# Designing a minibinder against an AraC family regulator

The target was an AraC family transcriptional regulator from Paenibacillaceae, possibly a single domain of it.

Target sequence: MSVEIVERPTLLAAVIQVPRDGAKVREAWKQVEVLLADHPAVADRENGLVFIPEWQWKTGVETLWVGVEIRDAEGLPQGLQTVSLPARTYARIRVRGDKQRMWETYEELSAWFRSGPYERDTEEGSLGFESNPLHPVNPFDIPADEINDFHFDIYAPIKQP

Starting binder: MNYKKMSVDAMYYMANIRSWLFGDGNSEYDKARKEMFKALGKLSDDDTEEKKKVLEKYLKKFDEIYEKEKEKKQ

All structures and binding effects here were computed, not measured.

## Trial 1: Ser19Met

The binder's Ser19, in helix 1, lay against target Arg20 and made a backbone hydrogen bond with target Gly22. I'd call Ser19Met a predicted loser against the starting design, which stayed in place. Methionine only grazed those residues, and binder Trp20 lost its hydrogen bond to target Glu130. The longer side chain probably unseated this end of the helix.

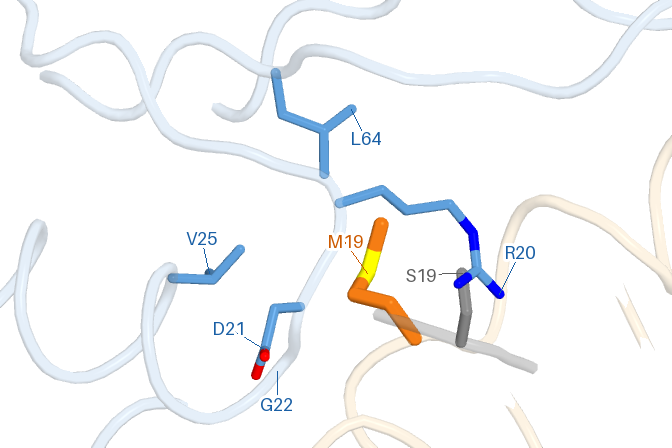
Ser19Met near target Arg20 and Gly22, with the old side chain gray, the new one orange and target residues blue. Only one of the repeated predictions is pictured each time, with dashes for its possible hydrogen bonds; the description keeps to bonds found in a majority of the models.

## Trial 2: Arg33Phe

In binder helix 2, Arg33 packed against target Arg20 and Gly60, hydrogen-bonded to the Val61 backbone and formed a salt bridge with Glu62. For the Arg33Phe variant, predicted affinity rose, making it the current lead. Phenylalanine kept only the packing. Removing a positive charge beside target Arg20 likely outweighed the lost polar bonds.

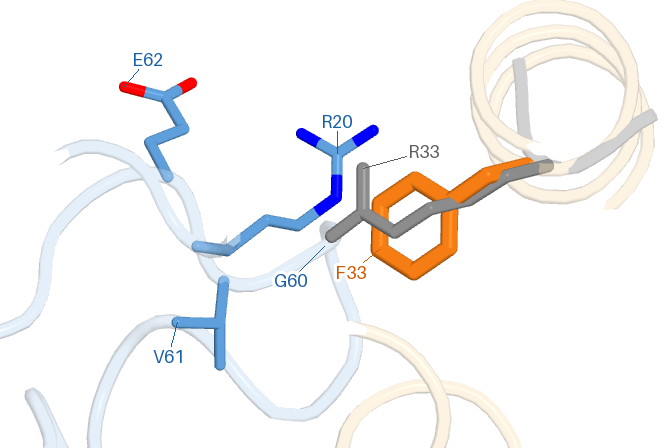
Arg33Phe among target Arg20, Gly60, Val61 and Glu62.

## Trial 3: Ile17Met

Binder Ile17, in helix 1, nestled against the target's Trp57, Trp103 and Tyr106. Ile17Met was predicted to lower affinity and was dropped. Methionine held only Tyr106, suggesting that isoleucine's compact, branched shape fitted these rings better.

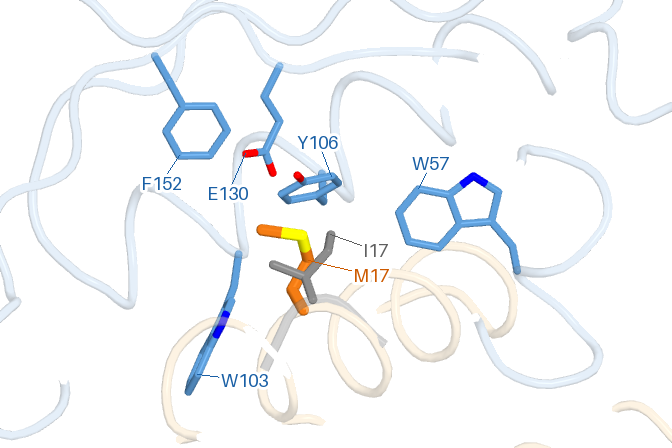
Ile17Met with target Trp57, Trp103 and Tyr106.

## Trial 4: Gly23Ser

Gly23, in the binder loop after helix 1, made a backbone hydrogen bond with target Ala23. The Gly23Ser binder was predicted to bind more strongly and became the current lead, retaining Phe33. Serine's backbone bonded to target Gly22 instead, while binder Asp24 gained packing and a hydrogen bond with target Ala23. Serine is less flexible than glycine and may have settled the loop.

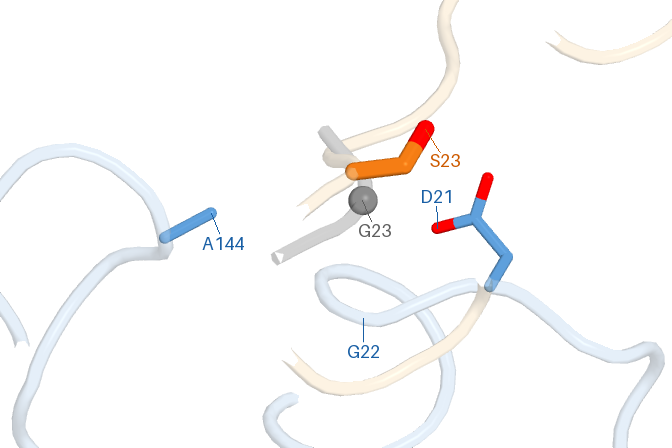
Gly23Ser near target Asp21, Gly22 and Ala144.

## Trial 5: Asp9Ser

Early in binder helix 1, Asp9 formed a salt bridge with target Lys58. With Asp9Ser, modelled affinity was neither raised nor lowered, so Asp9 stayed. Serine hydrogen-bonded to target Ser110, apparently trading one polar contact for another of similar worth.

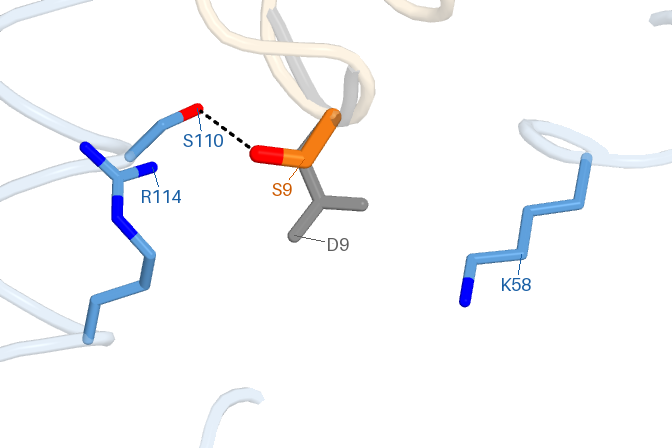
Asp9Ser with target Lys58, Ser110 and Arg114.

## Trial 6: Asn16Trp

Binder Asn16, in helix 1, packed against target Trp57 and Val61 and hydrogen-bonded to both backbones. With Asn16Trp, the modelled complex seemed far more loosely bound. Tryptophan reached additional target residues, including Ile52 and Leu64, but lost the hydrogen bonds, and binder Trp20 came off Ile52 and Trp57. Extra bulk apparently could not replace a well-placed amide.

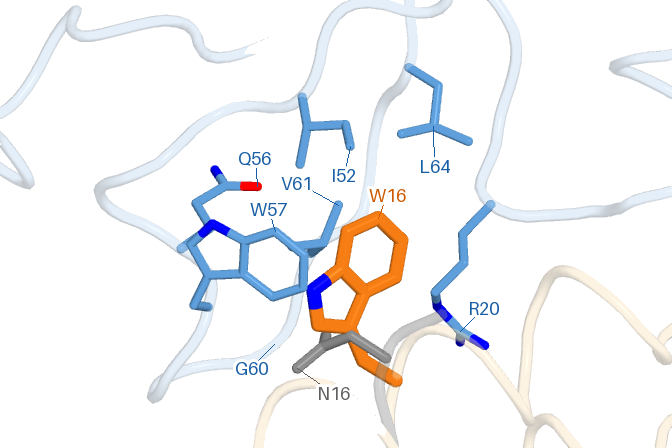
Asn16Trp among target Ile52, Trp57, Val61 and Leu64.

## Trial 7: Phe22Leu

The binder's loop residue Phe22 touched target Lys99, Met102, Trp103, Ile147 and Phe150. I'd call Phe22Leu neutral for predicted binding, and it was not kept. Leucine let go of Met102 and Ile147 but held the rest, so a smaller hydrophobic group seemed sufficient.

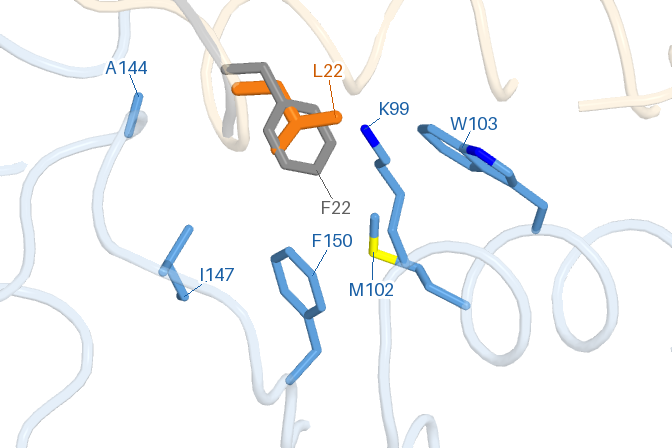
Phe22Leu with target Lys99, Met102, Trp103, Ile147 and Phe150.

## Trial 8: Ile17Tyr

Binder Ile17 still rested against target Trp57, Trp103 and Tyr106. For the Ile17Tyr variant, predicted affinity fell sharply relative to the current lead. Tyrosine touched target Ile52 and Tyr106 but, like methionine, lost both tryptophans. Other helix 1 contacts broke too, suggesting the ring was too large.

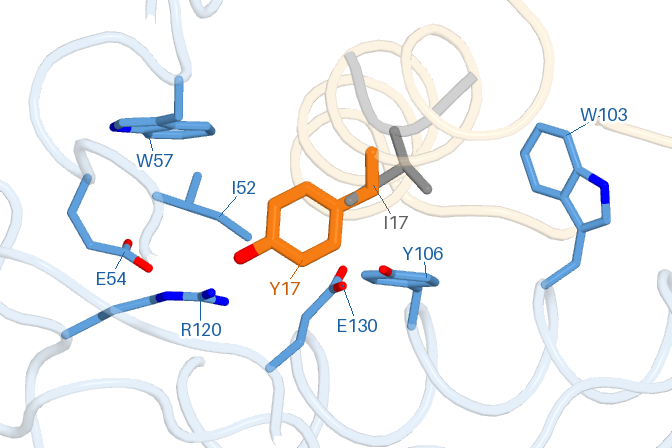
Ile17Tyr among target Ile52, Trp57, Trp103 and Tyr106.

## Trial 9: Asn16Ile

This substitution replaced the binder amide that bonded to the backbones of target Trp57 and Val61. Asn16Ile was predicted to lower affinity greatly. Isoleucine packed against both residues but could not hydrogen-bond to them. Together with the tryptophan result, this pointed to those bonds as asparagine's main contribution.

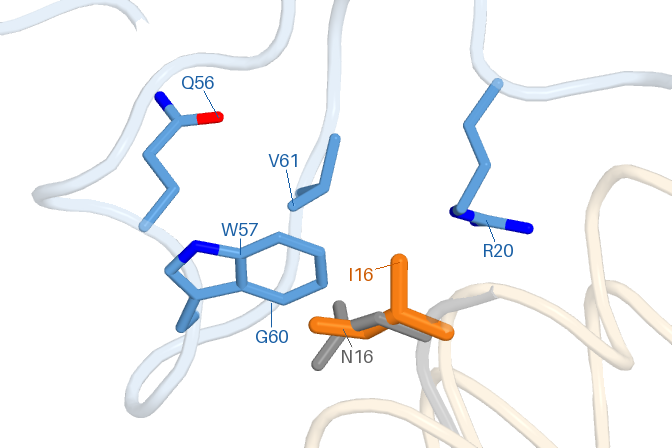
Asn16Ile beside target Trp57 and Val61.

## Trial 10: Ser19Val

Binder Ser19 still met target Arg20 and the Gly22 backbone. The Ser19Val binder was predicted to bind more weakly than the current lead. Valine scarcely reached either residue, and the bond from binder Trp20 to target Glu130 again disappeared. Even a modest hydrophobic group seemed to disturb the fit.

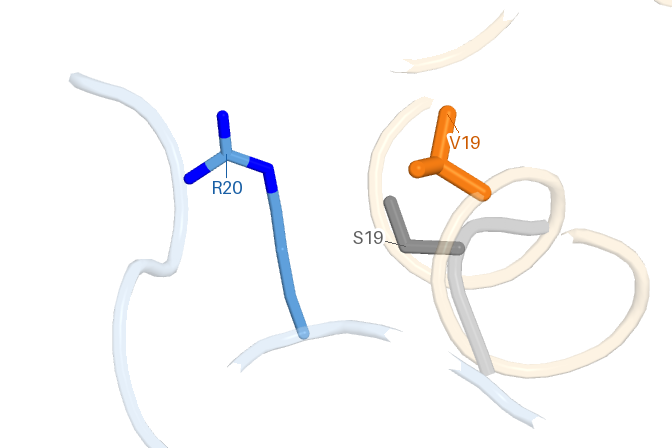
Ser19Val beside target Arg20.

## Trial 11: Tyr12Gln

In binder helix 1, Tyr12 lay against target Lys58. Tyr12Gln lowered modelled affinity and was discarded. Glutamine made only glancing contact, and binder Asp9 lost its salt bridge to Lys58. The ring probably supported the lysine's hydrocarbon stem.

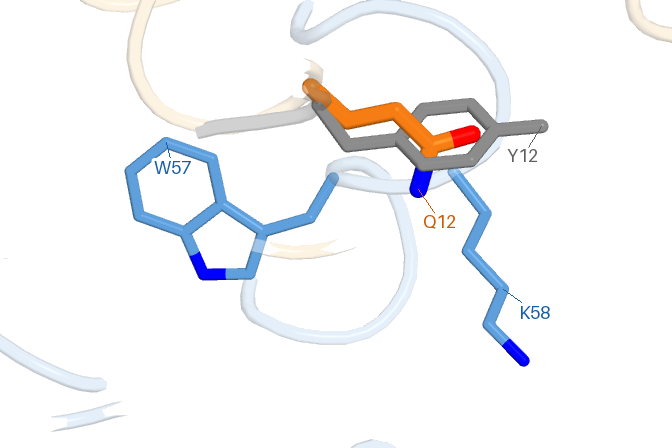
Tyr12Gln near target Trp57 and Lys58.

## Trial 12: Asp30Glu

Binder Asp30, in helix 2, formed a salt bridge with target Arg20. With Asp30Glu, the modelled complex seemed just as tightly bound, and Asp30 remained. Glutamate preserved the bridge, presumably because flexible side chains could absorb the extra length.

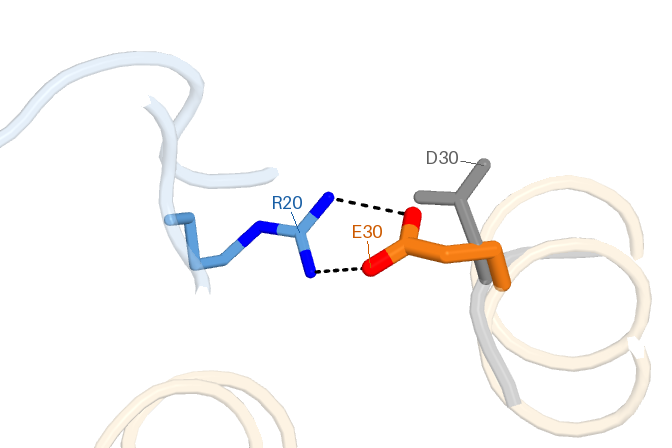
Asp30Glu beside target Arg20.

## Trial 13: Asp24Gln

The binder's loop residue Asp24 formed a salt bridge with target Arg26, and both packed against and hydrogen-bonded to the backbones of target Ala23 and Ala144. I'd call Asp24Gln a heavy loser for predicted binding. Glutamine found no stable partner, and the binder shifted on the target. Aspartate probably anchored the loop, though charge and length changed together and could not be separated.

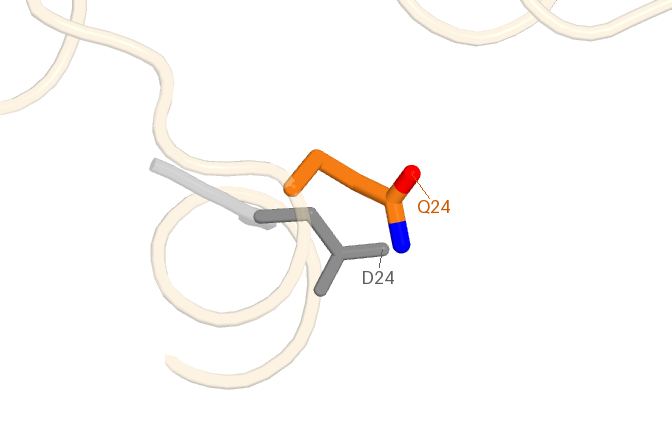
Asp24Gln with the old binder laid onto the new pose and no target residue close enough to draw.

## Trial 14: Ser19Pro

Here proline replaced the binder serine that contacted target Arg20 and Gly22. For the Ser19Pro variant, predicted affinity fell below the current lead's. As with methionine and valine, position 19 lost its Gly22 bond and binder Trp20 lost its bond to target Glu130. Proline can distort helices, but the shared pattern suggested a need for serine's small, polar shape.

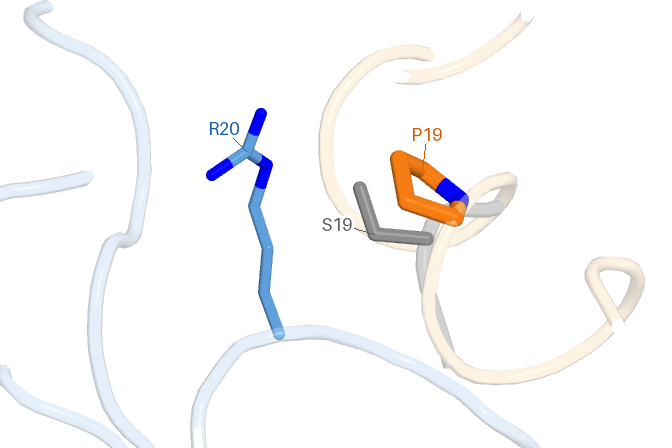
Ser19Pro beside target Arg20.

## Trial 15: Leu21Tyr

At the end of binder helix 1, Leu21 touched target Met102. Leu21Tyr was predicted to preserve affinity and was not adopted. Tyrosine added packing with target Glu130, Ile147, Phe150 and Phe152, plus a hydrogen bond to Glu130. These contacts did not explain the level result.

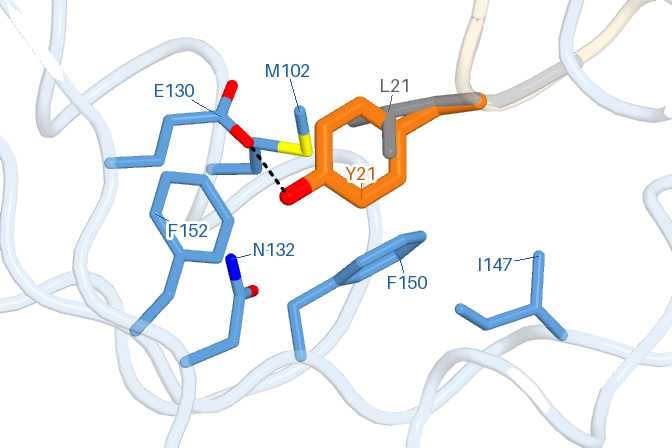
Leu21Tyr among target Met102, Glu130, Ile147, Phe150 and Phe152.

## Trial 16: Trp20Phe

Binder Trp20, in helix 1, packed against target Ile52, Trp57, Val61 and Leu64 and hydrogen-bonded to Glu130. The Trp20Phe binder was predicted to bind more weakly than the current lead. Phenylalanine kept those hydrophobic partners but had no ring NH to offer Glu130, which likely accounted for the decline.

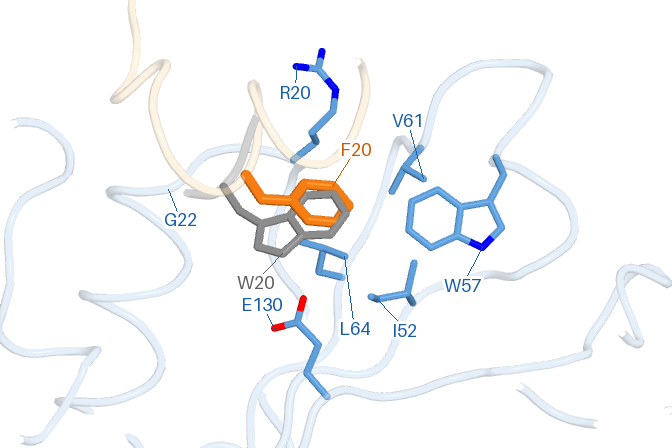
Trp20Phe with target Ile52, Trp57, Val61, Leu64 and Glu130.

## The resulting design

The best design carried Gly23Ser+Arg33Phe. It was predicted to bind far more strongly than the starting binder, with a confidently modelled interface.

Final binder: MNYKKMSVDAMYYMANIRSWLFSDGNSEYDKAFKEMFKALGKLSDDDTEEKKKVLEKYLKKFDEIYEKEKEKKQ

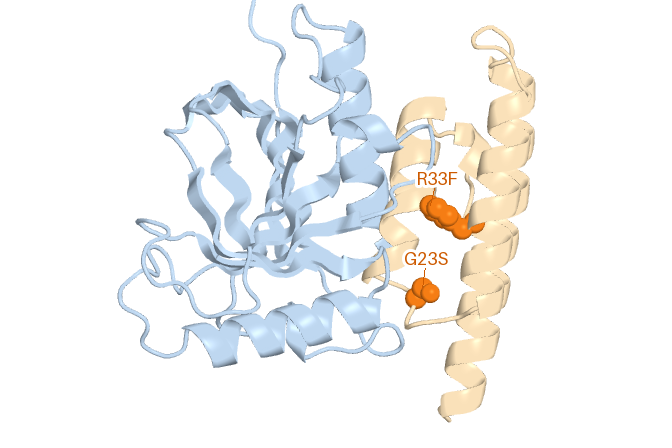
The whole final complex, with the target pale blue, the binder pale orange and the side chains that differ from the start as orange spheres.

## What this target wants

The predictions favored a closely fitted helix 1: binder Asn16 bonding to the backbones of target Trp57 and Val61, Ile17 against the target's aromatic cluster, a small serine at 19, and Trp20 combining hydrophobic packing with a bond to target Glu130. Binder Tyr12 suited target Lys58.

In the following binder loop, they favored serine over glycine at 23 and aspartate at 24, facing target Arg26. Near target Arg20, they preferred phenylalanine to arginine at binder position 33 and accepted either acidic residue at 30. Binder positions 9, 21 and 22 also tolerated the alternatives tried.

The changes to avoid, by these predictions, were bulkier residues at binder positions 17 and 19, loss of the ring at 12, and loss of the polar bonds at 16, 20 and 24. Touching more of the target did not by itself improve predicted binding.